# Notebook: a nanobody against a carboxypeptidase regulatory-like domain protein

## The starting design

The target is a carboxypeptidase regulatory-like domain-containing protein from Burkholderiaceae; the sequence used may be one domain of it. The binder is a nanobody, numbered sequentially along the chain shown.

Target sequence: MKISWTGLFLALYWSLTSALAQTTSLLPETKNINGLMYMTGGIGSEESEAMQELGKKWPLLVEFSQDHPQRALWISDVQIKLSKKGSKTPSLEIVTEGPILLIDLPPGEYTIDAVFEGRPLKRNIKIEASKSNQLNLMWPIVK

Starting binder sequence: EVQLVESGGGVVQPGGSLRLSCVASRISISDALIAWYRQTPGNQRDWLATILDKLYIGYADSVKGRFTVSRDNAKNTVYLQMNSLRPEDTALYYCRDAPSDYWGQGTLVTVSS

This is the structural model for those sequences.
Amino acid sequence: MKISWTGLFLALYWSLTSALAQTTSLLPETKNINGLMYMTGGIGSEESEAMQELGKKWPLLVEFSQDHPQRALWISDVQIKLSKKGSKTPSLEIVTEGPILLIDLPPGEYTIDAVFEGRPLKRNIKIEASKSNQLNLMWPIVK
Amino acid sequence: EVQLVESGGGVVQPGGSLRLSCVASRISISDALIAWYRQTPGNQRDWLATILDKLYIGYADSVKGRFTVSRDNAKNTVYLQMNSLRPEDTALYYCRDAPSDYWGQGTLVTVSS
Repeated sequence: MKISWTGLFLALYWSLTSALAQTTSLLPETKNINGLMYMTGGIGSEESEAMQELGKKWPLLVEFSQDHPQRALWISDVQIKLSKKGSKTPSLEIVTEGPILLIDLPPGEYTIDAVFEGRPLKRNIKIEASKSNQLNLMWPIVK
Repeated sequence: EVQLVESGGGVVQPGGSLRLSCVASRISISDALIAWYRQTPGNQRDWLATILDKLYIGYADSVKGRFTVSRDNAKNTVYLQMNSLRPEDTALYYCRDAPSDYWGQGTLVTVSS
């Protein structure tokens, strides 16, 4: 019989108690720029599903994709610049680390400038208090 | 309108502990996205910790391992347990309801010998 099963059970027990105590182990690292809390990631089905579930209650969820003949493909390495309407200085300027971005954004009007492989997209968005907001940015297929 | 009232601030020696409370009205904290911040004079508010239901708890690196956020749904209250306090933890502490962007009035914590 495998003696490693007892050691595996203890290691599994420790991992389970850690995961139950901090459900955020399925989530990417929380980051903060200029007082704005955000998470970027969604690599793998467990992390992406956890971020999407959290996004139902998060002020802003953004998903990034590229169009494809059968269905859109999730992408990463998108350069994001988020600015308040009328502001010259961006509130958030990052590069995504996966297809999903969660941002704790105060209510107001904003512009999102996104660049994927040198191709820009721009969206104006209104963040409404006490509502979850979702945005999908999709780039056309490259021929 | 959402209302949040912080309490539990005070004077404590280095290495001591305090528990801050954030009592909510007009929202249920069981569904709320509540965050703790602190502010020193002349500086921006610093994010410390966030709690959302059973789905999410996150901490800033500067307080990981020393601060713990929790909630008591029956009392509609979010707590910030602060252990191993240092003089640099001296600040005005706020709780915030993220979706509404409502901030409490703050509670002062002073860590001094």

Whether a substitution raises, lowers or preserves binding is judged by computation, and the structures are computed too; nothing here is measured.

In the starting model, CDR1 residue L33 lies against the target's W58. In CDR2, T50 meets M37, L52 covers L54 and K57, and L55 sits by E53 and L54. Y56 lies among L27, M39, L54 and W58 and hydrogen-bonds to T30. D53 pairs its charge with K57. In CDR3, R96 forms a salt bridge with D104, P99 shares a backbone-backbone hydrogen bond with S130, and D101 rests on P106 and P107. From the framework, W47 packs against T30, N32 and M37, while D61 sits near E29, a target residue of the same charge.

Each variant below is built on the current lead, which at first is this design.

## K54R

K54, in CDR2, has no steady contact with the target. The substitution swaps one positively charged side chain for another.

K54R: predicted binding holds steady versus the current lead, which stays in place. R54 has no steady target contact either. With charge kept and nothing touched, a neutral result is unsurprising.

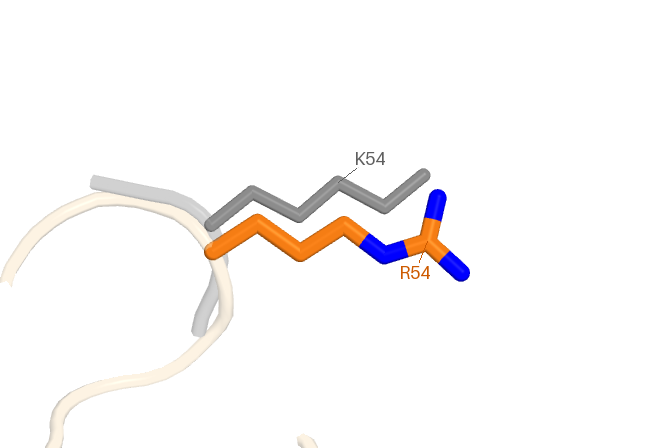
Close-up of K54R, with no target residue near enough to be drawn; the old side chain is gray, the new one orange, and target residues, where shown, are blue. In every panel, a dashed line is a polar contact in that particular model; the description keeps to bonds found in a majority of the models.

## Y56V

Y56, in CDR2, packs against the target's L27, M39, L54 and W58 and hydrogen-bonds to T30. Valine is greasy but much smaller, and has no hydroxyl.

Flag on Y56V: possible affinity loss, a plain one by prediction. The current lead is kept. The model does not place V56 reliably, so its new contacts can't be read. Probably valine is too small to replace the ring, and it cannot make the side-chain hydrogen bond.

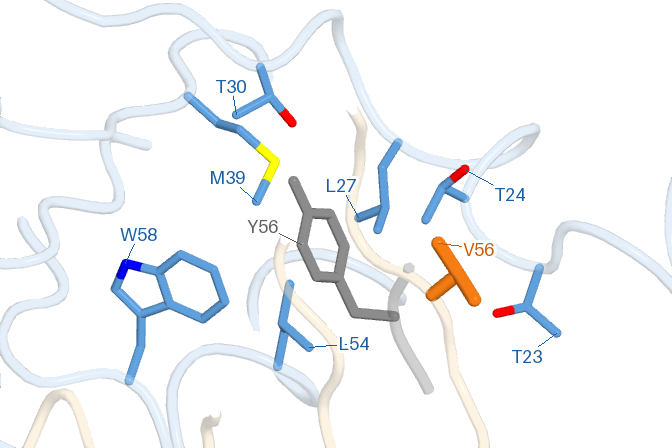
Close-up of Y56V laid onto the earlier design's pose, with target residues T23, T24, L27, T30, M39, L54 and W58.

## D31K with Y56R

D31, in CDR1, only grazes the target's K57. Y56 holds the greasy pocket and T30 hydrogen bond described above. Both substitutions bring in positive charge.

Within the binder, the D31K and Y56R change is predicted to decrease affinity for the target by a large margin. The variant is dropped. Neither new side chain has a dependable position. A likely reason is charge: K31 would approach K57, and R56 would put a charge among greasy residues. The pair doesn't show which matters more.

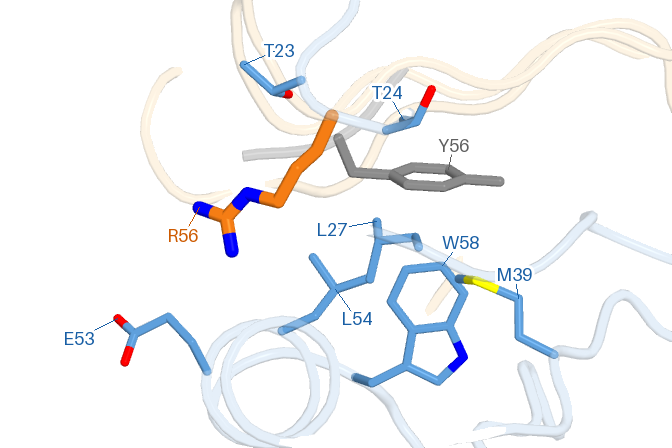
Close-up of Y56R laid onto the earlier design's pose, with target residues T23, T24, L27, M39, E53, L54 and W58.

## A98L

A98, in CDR3, has only a marginal contact with the target's D104. Leucine is larger and greasy.

With A98L, the association of this binder with the target seems to hold, by prediction, and the current lead stays. L98 packs on M37 and D104. Elsewhere, D31 gains a backbone hydrogen bond to K57, L33 reaches K57, and Y37 hydrogen-bonds to D104; T50 loses M37 and D53 loses its salt bridge with K57. The gains and losses may roughly cancel.

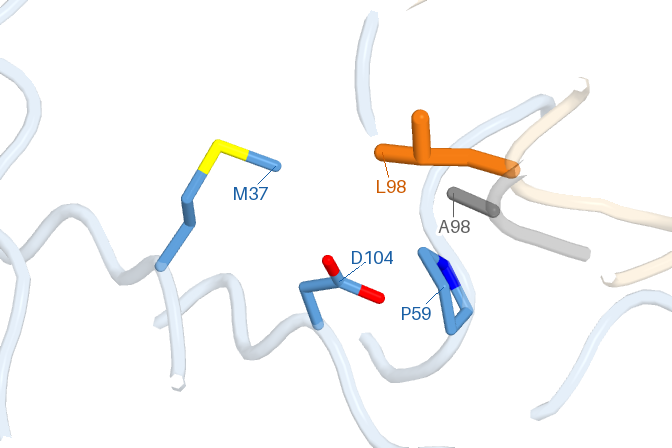
Close-up of A98L, with target residues M37, P59 and D104.

## L55Y with A98R

L55, in CDR2, packs on the target's E53 and L54; A98 still only grazes D104. One substitution adds an aromatic ring with a hydroxyl, the other a long, charged side chain.

L55Y with A98R: predicted binding deteriorates sharply versus the current lead, which is retained. The model settles neither side chain, so the contacts don't explain the loss or divide it between the two. Both replacements are much bulkier, which may be part of the trouble.

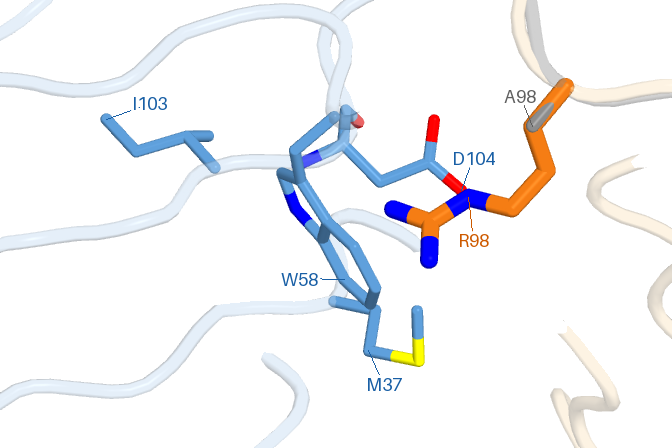
Close-up of A98R laid onto the earlier design's pose, with target residues M37, W58, I103 and D104.

## L33V

L33, in CDR1, lies against the target's W58. Valine keeps the greasy character but is shorter.

Flag on L33V: possible affinity loss, and a large one by prediction. L33 stays in the current lead. V33 has no trustworthy placement. Its shorter side chain may not cover W58 as well.

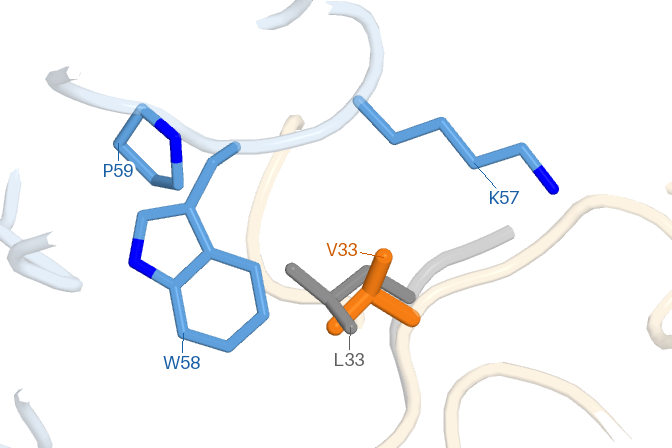
Close-up of L33V, with target residues K57, W58 and P59.

## L33N with Y56H

These substitutions replace L33, which packs on the target's W58, and Y56, which sits among L27, M39, L54 and W58 and bonds to T30. Asparagine is polar; histidine is aromatic but smaller and more polar than tyrosine.

Within the binder, the L33N and Y56H change is predicted to decrease affinity for the target greatly. It is not carried forward. Neither new residue is placed with any certainty. Both make a greasy contact more polar, a plausible cause, though their shares can't be separated.

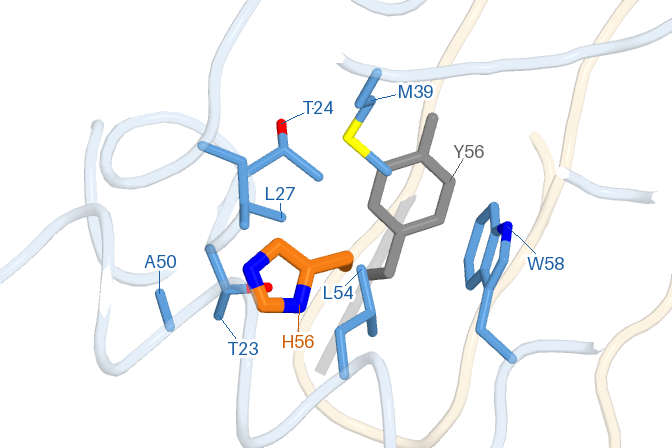
Close-up of Y56H laid onto the earlier design's pose, with target residues T23, T24, L27, M39, A50, L54 and W58.

## P99L

P99, in CDR3, contributes a backbone-backbone hydrogen bond with the target's S130. Leucine offers a longer, flexible greasy side chain.

With P99L, the association of this binder with the target seems to improve, by prediction, and the variant becomes the current lead. L99 keeps the bond to S130 and packs on K57, W58, P59 and S130. A98 now touches P59, while L52 loses L54 and D53 loses its salt bridge with K57. The added greasy contact probably outweighs those losses.

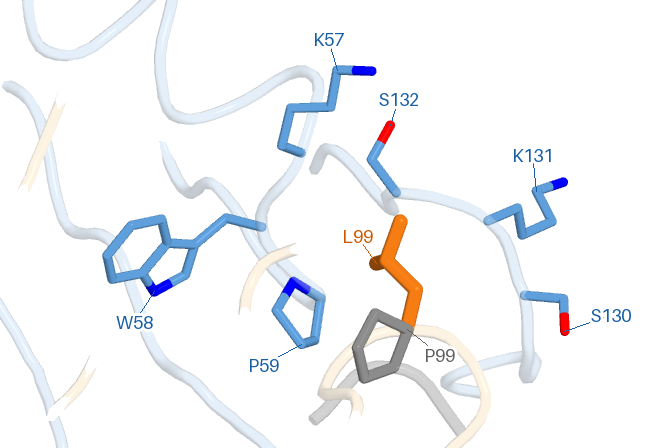
Close-up of P99L, with target residues K57, W58, P59, S130, K131 and S132.

## L55F

In the current lead, L55 makes only slight contact with the target's L27 and L54. Phenylalanine is also greasy, but larger and aromatic.

L55F: predicted binding deteriorates sharply versus the current lead, so L55 is kept. F55 has no reliable position, and the contacts don't explain the size of the drop. The ring may simply be too bulky here.

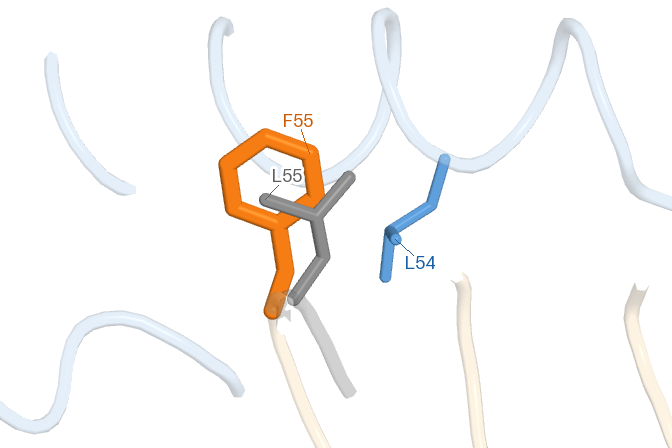
Close-up of L55F laid onto the earlier design's pose, with target residue L54.

## I34M with A98V

I34, in CDR1, has no steady target contact. A98 packs on the target's P59. Both substitutions stay greasy, and valine is modestly larger than alanine.

Flag on I34M with A98V: possible affinity gain, a plain one by prediction. The pair enters the current lead. V98 packs on M37 and P59, while M34 still has no steady contact. D31 gains a backbone hydrogen bond to K57, L33 also packs on K57, and K64 forms a salt bridge with E29. The fuller side chain at 98 may help, but the credit can't be assigned within the pair.

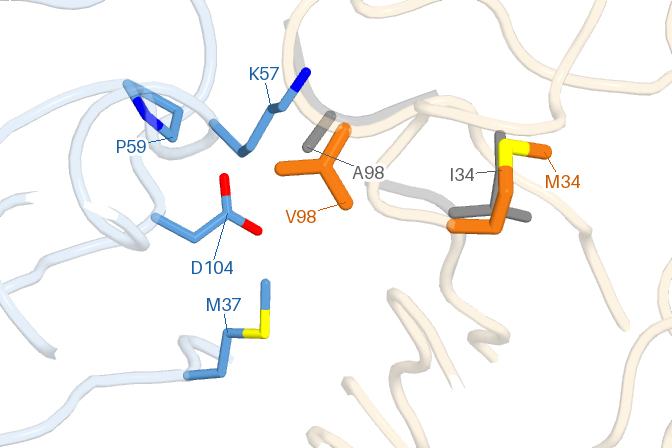
Close-up of A98V and I34M, with target residues M37, K57, P59 and D104.

## Y56D with R96V

Y56 keeps its place among the target's L27, M39, L54 and W58, with its bond to T30. R96, in CDR3, forms a salt bridge with D104. The substitutions put an acid at 56 and remove the positive charge at 96.

Within the binder, the Y56D and R96V change is predicted to decrease affinity for the target by a large margin. The current lead stands. Neither new side chain is modelled dependably. Valine cannot form the salt bridge with D104, and an acid suits a greasy pocket poorly; either could contribute.

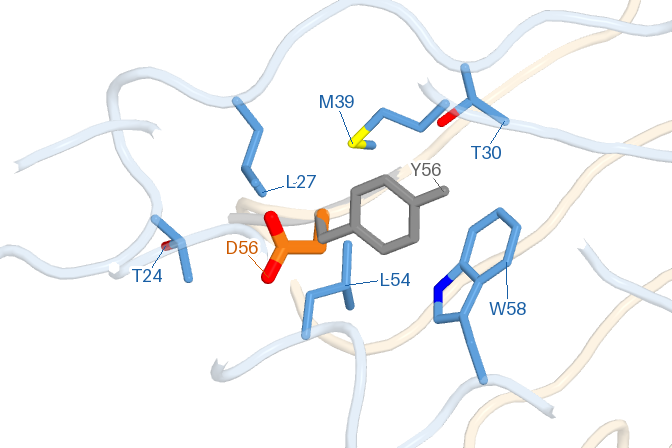
Close-up of Y56D laid onto the earlier design's pose, with target residues T24, L27, T30, M39, L54 and W58.

## T50L

T50, in CDR2, packs on the target's M37. Leucine is larger and loses the hydroxyl.

With T50L, the association of this binder with the target seems to deteriorate badly, by prediction, and T50 is retained. L50 touches both T30 and M37, yet L33 loses K57 and Y56 loses W58. The extra bulk may disturb its neighbours more than it helps locally.

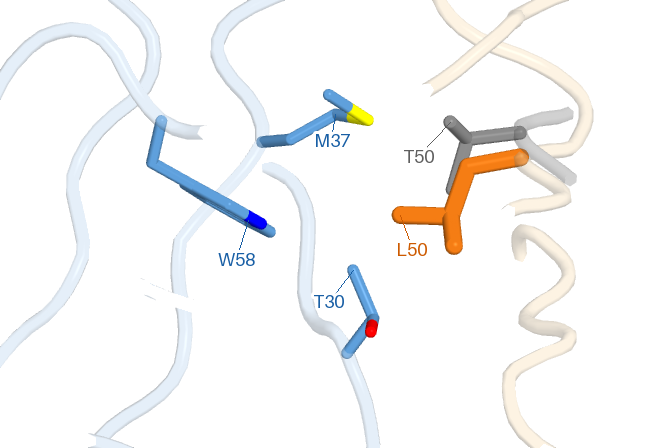
Close-up of T50L, with target residues T30, M37 and W58.

## L33M with S100A

L33 packs on the target's K57 and W58. S100, in CDR3, lightly touches A129 and S130. Methionine is a flexible greasy side chain; alanine removes a hydroxyl.

L33M with S100A: predicted binding improves over the current lead, and the pair is carried forward. M33 keeps K57 and W58, A100 keeps its light touch on A129 and S130, and D46 gains a hydrogen bond to N32. The contacts at the two changed positions barely differ, so they don't explain the gain or say which substitution brings it.

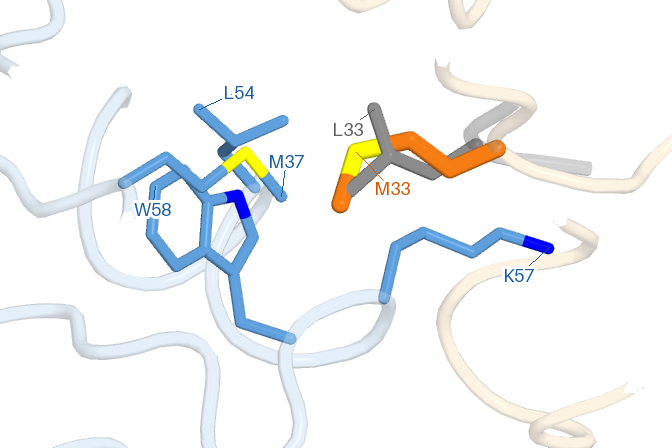
Close-up of L33M, with target residues M37, L54, K57 and W58.

## L52W with D101P

L52, in CDR2, packs on the target's K57, and D101, in CDR3, packs on P107. Tryptophan is far bulkier than leucine; proline is rigid and uncharged.

Flag on L52W with D101P: possible affinity loss, a large one by prediction. The current lead remains. Neither replacement has a clear placement. Tryptophan's bulk and proline's rigidity are both possible causes, and the pair leaves them unresolved.

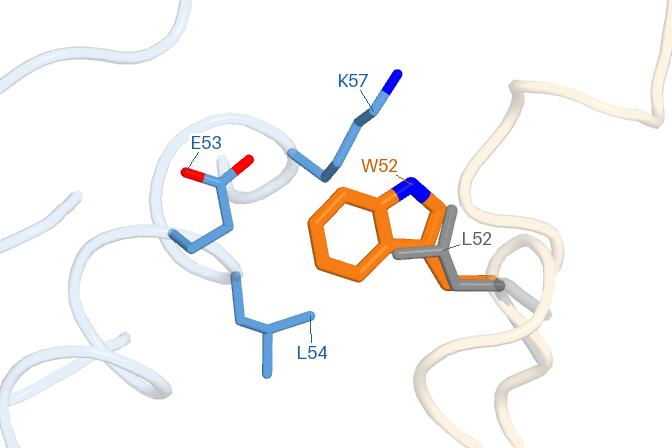
Close-up of L52W laid onto the earlier design's pose, with target residues E53, L54 and K57.

## M33L with D53L

M33 packs on the target's K57 and W58. D53, in CDR2, has no steady target contact in the current lead. The substitutions return leucine to 33 and replace an acid with a greasy residue at 53.

Within the binder, the M33L and D53L change is predicted to decrease affinity for the target greatly, and it is set aside. L33 keeps W58 but loses K57; L53 finds no steady contact. One lost contact hardly accounts for so large a drop, and the pair hides which substitution is responsible.

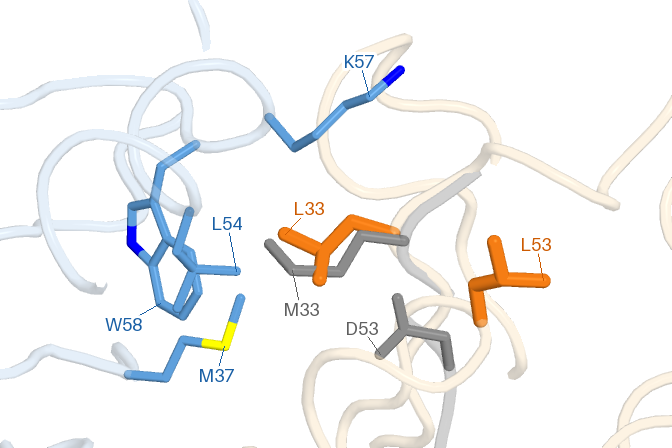
Close-up of M33L and D53L, with target residues M37, L54, K57 and W58.

## A100Q with D101M

A100 lightly touches the target's A129 and S130, and D101 packs on P107. Glutamine is longer and polar; methionine is greasy and uncharged.

With A100Q and D101M, the association of this binder with the target seems to deteriorate badly, by prediction. The current lead is unchanged. Q100 packs on S130 and hydrogen-bonds to it, and M101 packs on P107 and A129. L99 gains W58 but loses S130 and K131, and L52 loses K57. The new local contacts may come at the expense of established ones nearby.

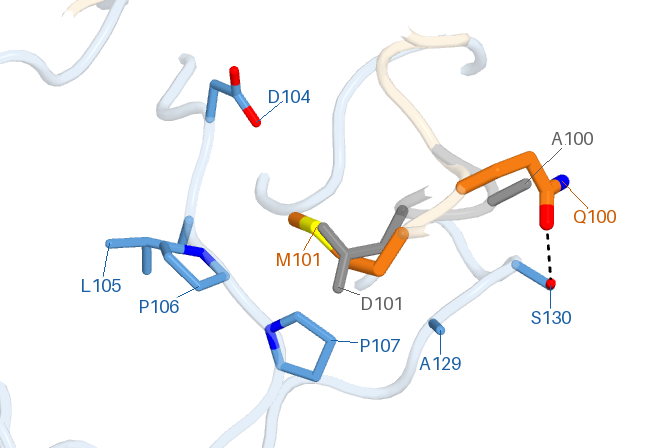
Close-up of D101M and A100Q, with target residues D104, L105, P106, P107, A129 and S130.

## D31N with R96I

D31 makes a backbone hydrogen bond to the target's K57, and R96 forms a salt bridge with D104. Both substitutions remove charge.

D31N with R96I: predicted binding deteriorates sharply versus the current lead, and neither is adopted. Neither new side chain is placed reliably. Isoleucine cannot pair with D104's charge, a likely contributor, but D31N may matter too.

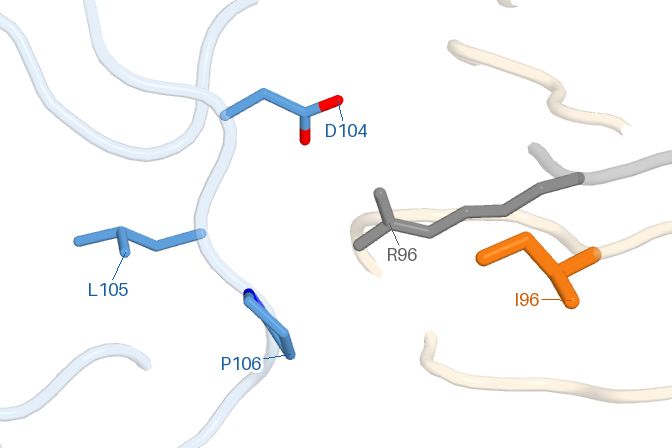
Close-up of R96I, with target residues D104, L105 and P106.

## The final design

The best design overall is the lead carrying P99L, I34M, A98V, L33M and S100A. It is predicted to bind far better than the starting design, though whether it really binds is unknown.

Final binder sequence: EVQLVESGGGVVQPGGSLRLSCVASRISISDAMMAWYRQTPGNQRDWLATILDKLYIGYADSVKGRFTVSRDNAKNTVYLQMNSLRPEDTALYYCRDVLADYWGQGTLVTVSS

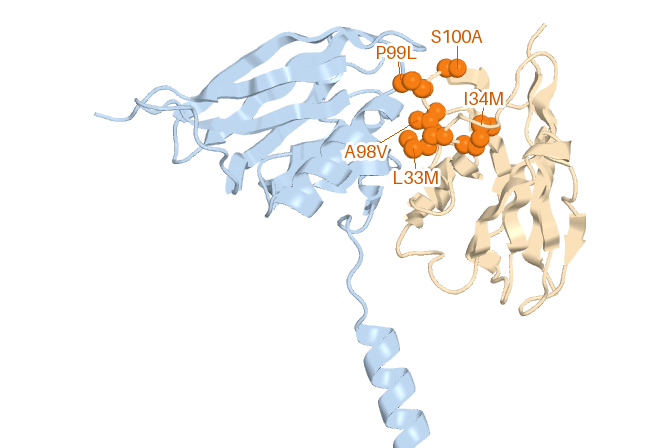
The whole final complex, with the target pale blue, the binder pale orange, and side chains that differ from the start shown as orange spheres.

## What this target wants from a binder

The predictions favor greasy side chains over the patch formed by the target's M37, L54, W58 and P59, with charge reserved for its rim.

Keep tyrosine at 56: valine alone is predicted to be worse, and arginine, histidine and aspartate all sit in losing pairs. At 33, favor a long, flexible greasy residue. Methionine is in the final design and leucine serves earlier leads, whereas valine alone fares far worse. Leucine at 99 is the clearest single gain, adding greasy contact while keeping the backbone bond to S130. At 98, valine belongs to a winning pair, leucine is neutral, and arginine appears in a losing pair.

Keep arginine at 96 to face D104; both greasy replacements appear in losing pairs, so the support is consistent but indirect. Keep threonine at 50 and leucine at 55, where larger greasy residues alone are predicted to be far worse. Leucine at 52 and aspartate at 101 are also safer left alone, though their variants were tested only in pairs. Position 54 tolerates lysine or arginine.

Above all, avoid judging a substitution by its own new contacts: T50L and the A100Q pair both gain some locally, yet are predicted to lose heavily overall.